User: The target is a bacterial helix-turn-helix transcriptional regulator: MYTPKSNQSKLAQADAPTQLIGVAQTMRIIGGKWKMVILAQLREEPRRFSSLQRAVPGITQRMLTLQLRELEADGLVVRTVYRQVPPRVDYALTPLGQSLLPVLNEMQWWGDAYATRAGRGKRTPQ

The starting nanobody, numbered sequentially like the target, is: QVQLQESGGGLVQAGGSLRLSCAASGSISFILQTDWDRQAPGKQRELVATIFSSGKTKYADSVKGRFTISRDNAKNTVYLQMNSLKPEDTAVYYCNAQILDSSGIADEYWGQGTQVTVSS

Co-folded model of the target and the binder:
């Protein structure tokens, strides 16, 4: 639309003066049902497509394809190729993708605490 | 251009130890994964050990408990500590790595190999 929209790519900053702009940007990149779960499955090692699909229950092949393309486009995931016969392609976290792991850890901790809030008094890990 | 160089091979008596090194150099942004493979005369190359960027490791059953893969990120070097060596461990050992270069391209690289010979 507009060439100056690079400034408007921070639209959350302009349209939400009381919100944390960084949180809004983060949600724009990793928001939704699937992206952080996919990134979590790549935390330990690269995985090929079929392994990721099995590791993320309920995701369709089409949806996983779309999510991986967006993660690649945002620089969070990269494909690696093993030059064997037949060729193997894995998806791996980039350094930028790995920088999200502390965020993932805090989301995991909070989600677990929420799921167990039946009065157990779970201690806050650090 | 990215290069891998193995070192640390040699002749050792059964029961002995060796430590192999795989040093990566060149236009490296990030090492995603490093493997040690070996190939004995007349046999197919086999995966021995893997270290992922996360620090997670995996080992072939034949070396589990005897070999340890580790890394020094400051030196872009991966090590294979080989203890309790057996004649069956005699092979050329190769390092192989998946490396993200400074242009953002991930590719596979191999070293030239280092000979390990275990005498009985």
């Amino acid at each position: 639309m507009y060439t100056p929209k690079s400034n408007q790519s921070k639209l959350a900053q302009a349209d939400a003066p009381t919100q944390l702009i960084g949180v809004a940007q983060t949600m724009r990149i990793i928001g939704g049902k699937w992206k952080m779960v996919i990134l979590a499955q790549l935390r330990e090692e690269p995985r090929r497509f079929s392994s990721l699909q099995r590791a993320v229950p309920g995701i369709t092949q089409r949806m996983l394809t779309l999510q991986l393309r967006e993660l690649e486009a945002d620089g969070l995931v990269v494909r690696t190729v093993y030059r064997q016969v037949p060729p193997r392609v894995d998806y791996a976290l980039t350094p930028l993708g790995q920088s999200l792991l502390p965020v993932l850890n805090e989301m995991q901790w909070w989600g677990d605490a929420y799921a167990t809030r039946a009065g157990r008094g779970k201690r806050t890990p650090q | 251009q990215v290069q891998l160089q193995e070192s640390g091979g040699g002749l050792v008596q059964a029961g002995g130890s060796l430590r192999l090194s795989c040093a990566a150099s060149g236009s490296i942004s990030f090492i995603l994964q490093t493997d040690w493979d070996r190939q004995a005369p007349g046999k197919q190359r086999e995966l021995v050990a893997t270290i992922f960027s996360s620090g997670k490791t995996k080992y072939a059953d034949s070396v589990k408990g005897r070999f340890t893969i580790s890394r020094d990120n400051a030196k872009n070097t991966v090590y294979l500590q080989m203890n309790s060596l057996k004649p069956e461990d005699t092979a050329v050992y190769y390092c192989n790595a998946q490396i993200l270069d400074s242009s953002g391209i991930a590719d596979e690289y191999w070293g030239q190999g280092t000979q390990v010979t275990v005498s009985s």

Reply: All structures and binding changes here come from computation, not from experiment.

User: The first step changes the binder's F to Y at position 30, K to L at 56 and G to D at 104. F30 rests against target P95 and Q98, K56 forms a salt bridge with target E45, and G104 grazes target V78. What happens?

Reply: Predicted affinity decreases sharply, and the variant has no reliable placement on the target. Leucine cannot keep the salt bridge, which may contribute, but the edits cannot be judged separately.

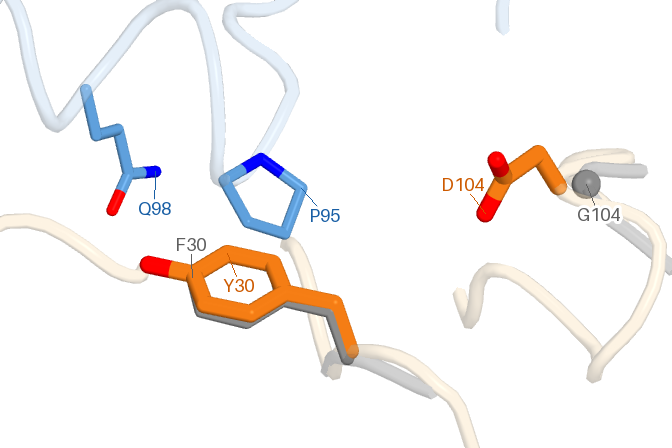
F to Y at 30 and G to D at 104 are overlaid on the parent's pose near target P95 and Q98, with old side chains gray, new ones orange and target residues blue. In every panel, a dashed line is a polar contact in that particular model; the discussion ignores those that don't recur across predictions.

User: What about L to E at position 32, in CDR1? The leucine lightly touches the target's strand residues V78, T80, A92 and L93.

Reply: Predicted binding is much weaker, with no trustworthy pose. This patch is largely nonpolar, so a carboxylate would probably lose water without finding a charged partner.

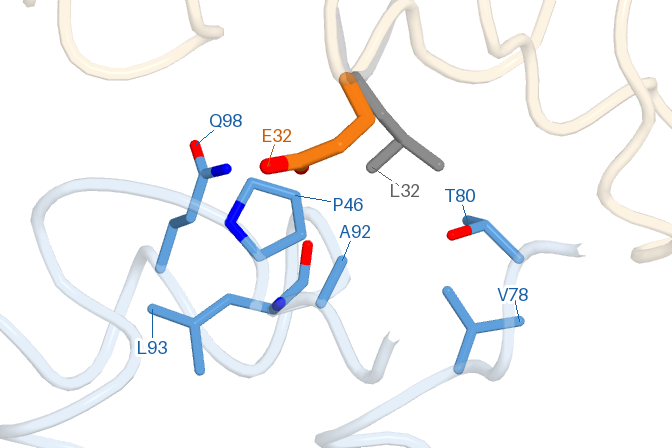
L to E at 32 is overlaid on the parent's pose near target V78, T80, A92 and L93.

User: Suppose the edits are L to F at position 32, by that same patch, and L to I at 100, where the CDR3 leucine lies against target P95?

Reply: The variant ranks far lower and has no dependable pose. Both replacements are hydrophobic, so shape is the likelier problem: the ring may crowd the patch, or isoleucine's branching may fit poorly.

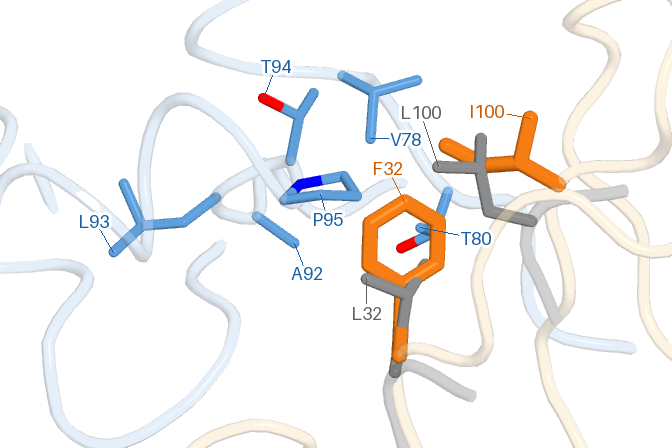
L to F at 32 and L to I at 100 appear with target V78, A92, T94 and P95.

User: Next come Q to M at position 98 and D to L at 101, both in CDR3. The binder's Q98 leans on target T80 and Y82, while D101 has no lasting contact.

Reply: Predicted affinity increases, and this becomes the parent. M98 keeps the same neighbours, and the binder's L101 still makes no stable contact. Elsewhere, binder L100 reaches target T94, and binder E108 gains a backbone hydrogen bond to target R83. Methionine may suit the tyrosine ring better than a polar amide does, though removing the charge at 101 could also matter.

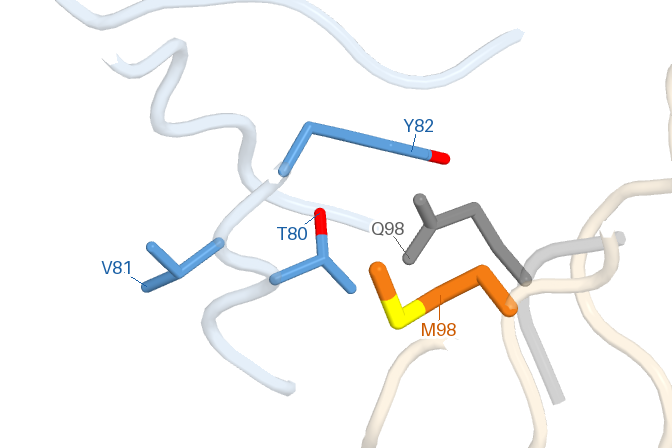
Q to M at 98 is shown with target T80, V81 and Y82.

User: In CDR2, how about S to L at position 53 and K to H at 56? S53 hydrogen-bonds to target Q98, and K56 now lies along target E44, with salt bridges to E44 and E45.

Reply: This is expected to be a weaker binder. L53 touches target P95 and Q98 without the hydrogen bond, and H56 stays against E44 without the salt bridges. Binder F30 also loses target Q98, and binder L100 loses P95. The new packing apparently cannot make up for these losses.

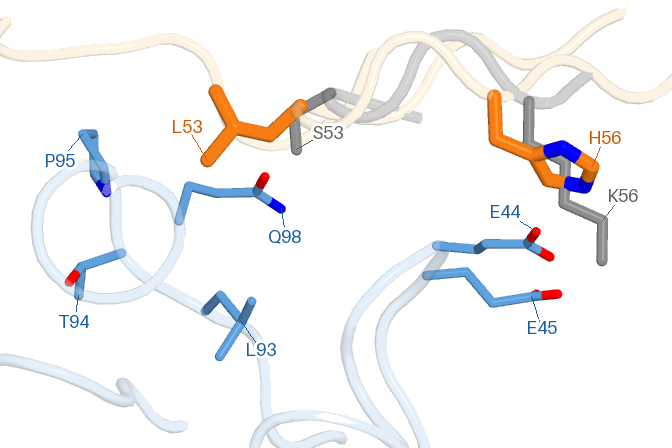
S to L at 53 and K to H at 56 appear with target E44, E45, P95 and Q98.

User: Take F to D at position 30, S to K at 54 and M to I at 98. F30 meets target P95 and Q98, S54 touches target E44 and hydrogen-bonds to its backbone, and M98 sits against target T80 and Y82.

Reply: Together they are predicted to be very harmful, and no convincing pose emerges. Replacing an aromatic ring with a charge beside a proline is one plausible cause, but the other edits may share the blame.

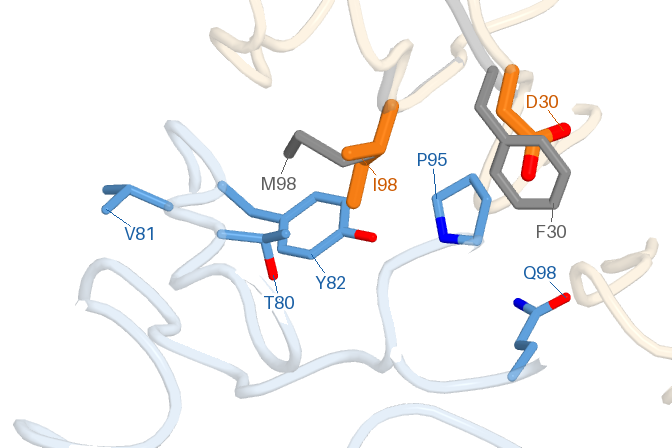
M to I at 98 and F to D at 30 are overlaid on the parent's pose near target T80, Y82, P95 and Q98.

User: And E to D at position 108? This CDR3 glutamate lies against target Y82 and makes hydrogen bonds involving the backbone with target R83.

Reply: Predicted affinity drops steeply, and the pose becomes uncertain. Aspartate keeps the charge but is a methylene shorter, which suggests that reach matters along Y82 and R83.

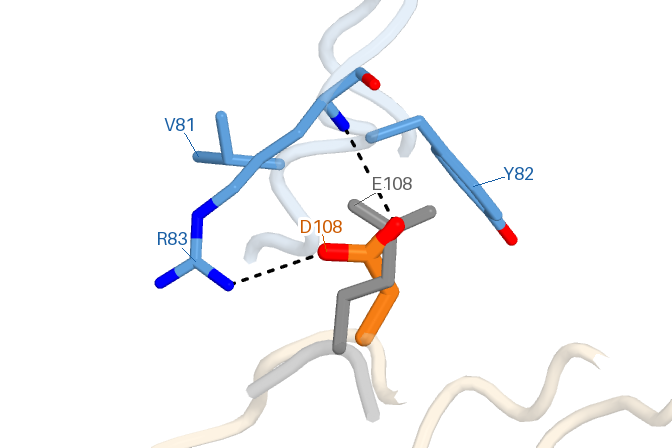
E to D at 108 is shown with target V81, Y82 and R83.

User: What of F to Y at position 30, L to R at 32 and G to V at 104? F30 contacts target P95 and Q98, L32 skims the target patch around A92, and G104 brushes target V78.

Reply: The combination ranks far lower, without a credible pose. Arginine could be as unwelcome on that nonpolar patch as glutamate seems to be, although this step does not isolate it.

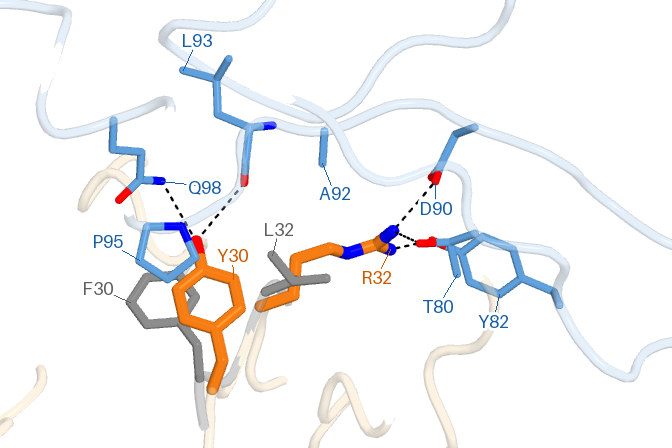
L to R at 32 and F to Y at 30 appear with target T80, A92, L93, P95 and Q98.

User: Now F to Y at position 30 comes with G to L at 104 and A to T at 106. F30 borders target P95 and Q98, G104 just reaches target V78, and A106 rests on V78.

Reply: Predicted binding is much weaker. Y30 keeps its neighbours and adds a hydrogen bond to target Q98. L104 grazes target E72, V77 and V78, while T106 meets V78 and T80 and hydrogen-bonds to the backbone of R79. Binder L100 loses target T94, but the contacts hardly explain so large a drop. Every variant so far with Y30 also replaces G104, so either the added hydroxyl or the lost flexibility could be responsible.

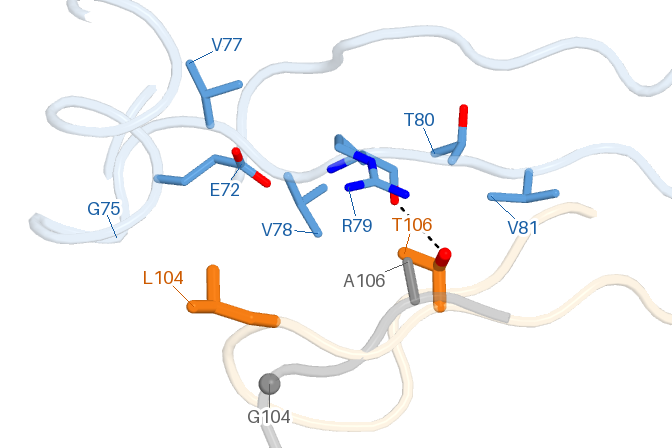
A to T at 106 and G to L at 104 appear with target E72, V77, V78, R79 and T80.

User: Consider F to M at position 30, L to I at 32 and L to Y at 100. F30 touches target P95 and Q98, L32 sits loosely by target A92 and its neighbours, and L100 covers target T94 and P95.

Reply: This is expected to be a stronger binder, and it becomes the parent. M30 adds target T94 to the old contacts, I32 settles against A92, and Y100 spans V78, T94 and P95. The side chains probably fit this largely nonpolar surface more closely, though none can be credited alone.

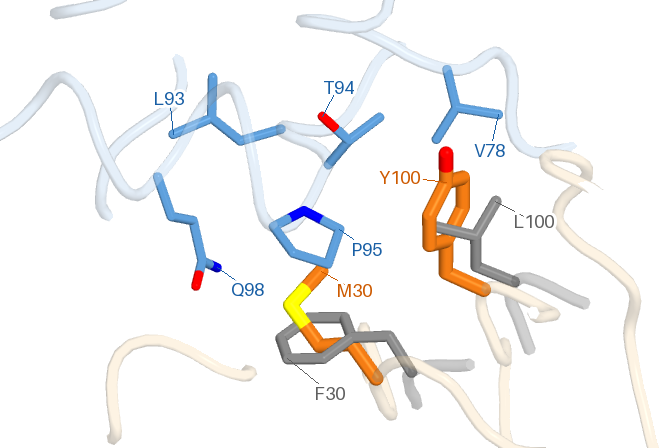
F to M at 30 and L to Y at 100 appear with target V78, T94, P95 and Q98.

User: What does S to H at position 54 do? The serine sits against target E44 and hydrogen-bonds to its backbone.

Reply: Predicted affinity decreases. H54 leaves E44 and meets the target's Q98 and L101 instead. The ring is probably too bulky to take serine's place beside the loop backbone.

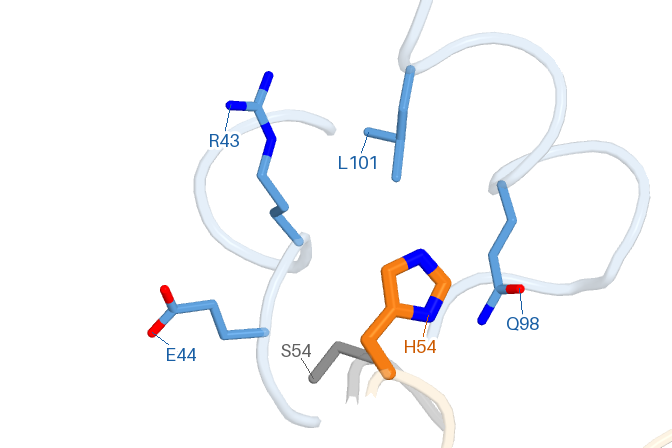
S to H at 54 is shown with target R43, E44, Q98 and L101.

User: How about F to I at position 52 and Y to F at 100? F52 lies over target E45 and P46, and Y100 over target V78, T94 and P95.

Reply: The pair is predicted to be very harmful, leaving no reliable pose. Aromatic rings pair well with proline, so losing the one beside P46 may be costly. Tyrosine's hydroxyl could matter too, although no hydrogen bond is assigned to it.

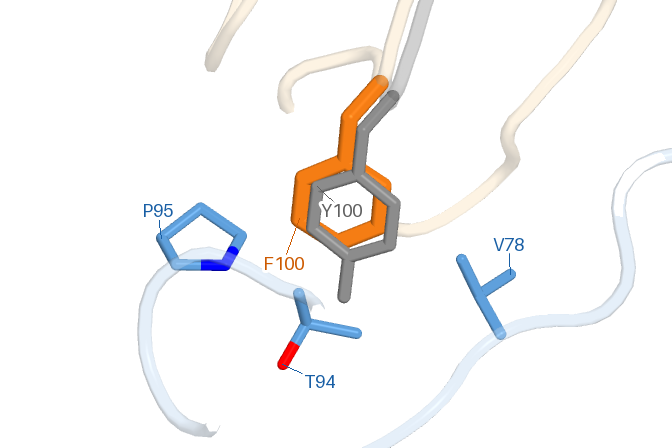
Y to F at 100 is overlaid on the parent's pose near target V78, T94 and P95.

User: Then there is Q to N at position 33 with S to G at 53. Q33 hydrogen-bonds to target Y82, and S53 to target Q98.

Reply: The variant ranks lower. N33 keeps the hydrogen bond and also nestles against Y82, whereas G53 has no lasting contact. Losing the serine's hydrogen bond is the more visible cost, as it is also lost with leucine there, but neither case isolates it.

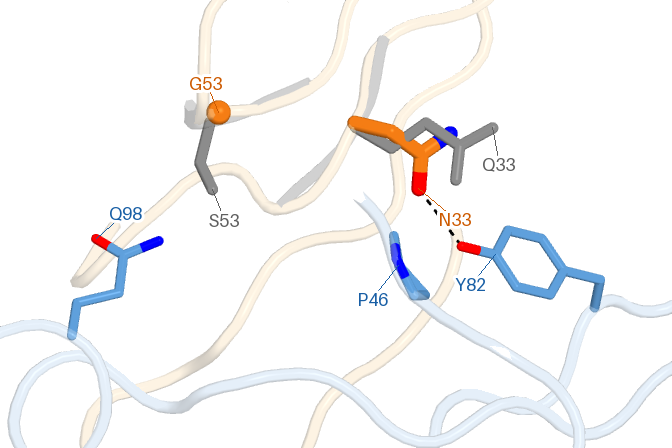
Q to N at 33 and S to G at 53 appear with target P46, Y82 and Q98.

User: What happens with F to R at position 52 and S to R at 53? F52 covers target E45 and P46, and S53 bonds to target Q98.

Reply: Predicted binding is far weaker, and the pose is unresolved. Despite the target's nearby glutamates, these long, charged side chains probably cannot replace a flat ring and a compact hydroxyl.

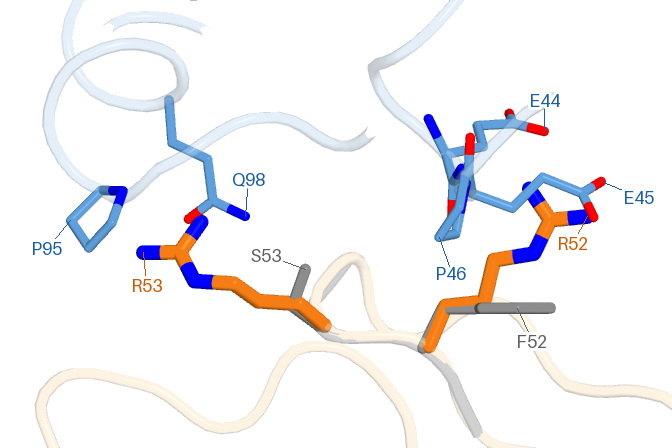
F to R at 52 and S to R at 53 are overlaid on the parent's pose near target E44, E45, P46 and Q98.

User: Take S to N at position 54, K to A at 56 and Y to F at 100. S54 bonds to the backbone of target E44, K56 pairs with target E44 and E45, and Y100 contacts target V78, T94 and P95.

Reply: This is expected to be a much weaker binder, with no dependable pose. Alanine cannot form the salt bridges, which is a plausible cost. F100 again comes with other edits, so its own effect stays unknown.

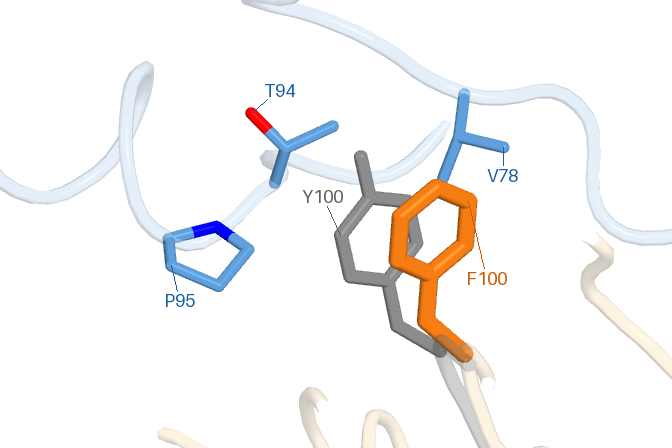
Y to F at 100 is overlaid on the parent's pose beside target V78, T94 and P95.

User: What about N to H at position 96? This CDR3 asparagine has no stable contact with the target.

Reply: The edit is predicted to be helpful, and the variant becomes the parent. H96 reaches target Y82, which binder Q33, M98 and E108 already contact. The larger imidazole likely fills space beside the tyrosine that asparagine leaves open.

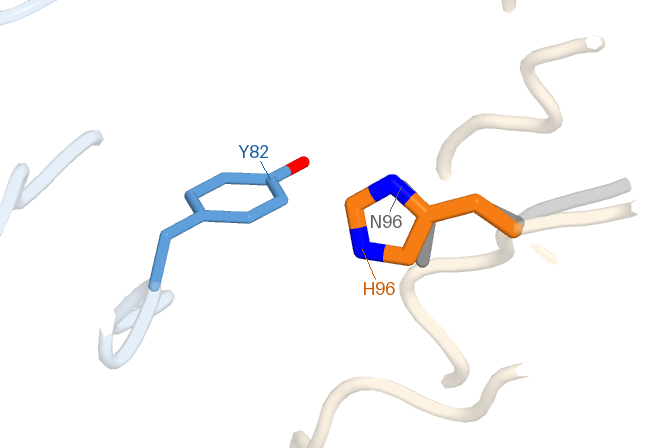
N to H at 96 is shown with target Y82.

User: And Y to V at position 100 with D to R at 107? Y100 lies across target V78, T94 and P95, and D107 forms a salt bridge with target R83.

Reply: Predicted affinity decreases. V100 only grazes V78, and R107 has no lasting contact. Binder I32 gains target P46, but binder M30 loses target Q98. Valine seems too small to cover the patch, and arginine puts a like charge near R83, so both may contribute.

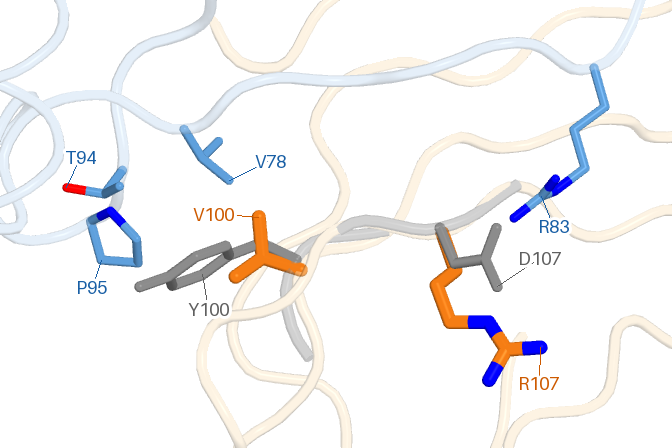
Y to V at 100 and D to R at 107 appear with target V78, R83, T94 and P95.

User: Which design ranks highest overall?

Reply: The current parent, which carries M30, I32, H96, M98, Y100 and L101. It ranks far higher than the start and has a confidently predicted interface: QVQLQESGGGLVQAGGSLRLSCAASGSISMIIQTDWDRQAPGKQRELVATIFSSGKTKYADSVKGRFTISRDNAKNTVYLQMNSLKPEDTAVYYCHAMIYLSSGIADEYWGQGTQVTVSS

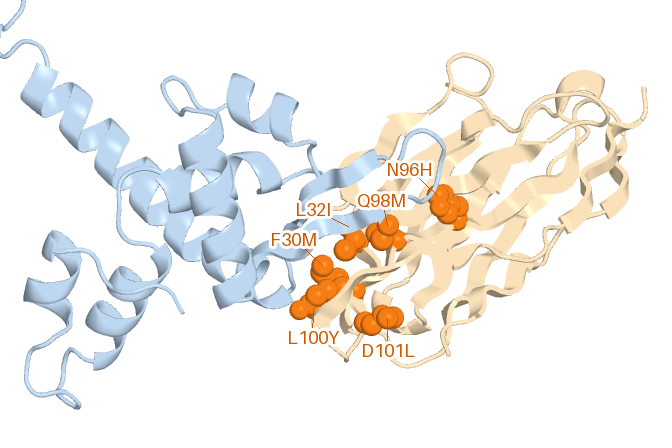
The final complex shows the target in pale blue, the binder in pale orange and the changed side chains as orange spheres.

User: What does this target want from a binder?

Reply: The predictions favor close, mostly nonpolar packing over target V78, A92, T94 and P95, supplied by binder M30, I32, Y100 and A106. Around target Y82, they favor a ring at 96, methionine at 98, a hydrogen-bonding amide at 33 and a full-length glutamate at 108.

At the target's E44 to P46 loop, the highest-ranked design keeps an aromatic at 52, a small hydroxyl at 54 and lysines at 56 and 58, though 58 is never varied. Binder S53 hydrogen-bonds to target Q98, and the acidic D107 and E108 pair with target R83.

The clearest things to avoid, from single edits, are an acid at 32, a bulky ring at 54 and a shorter acid at 108. On combined edits alone, the predictions also disfavor replacing F52, S53, K56 or G104, putting tyrosine or aspartate at 30, and shrinking Y100 or reversing the charge at 107.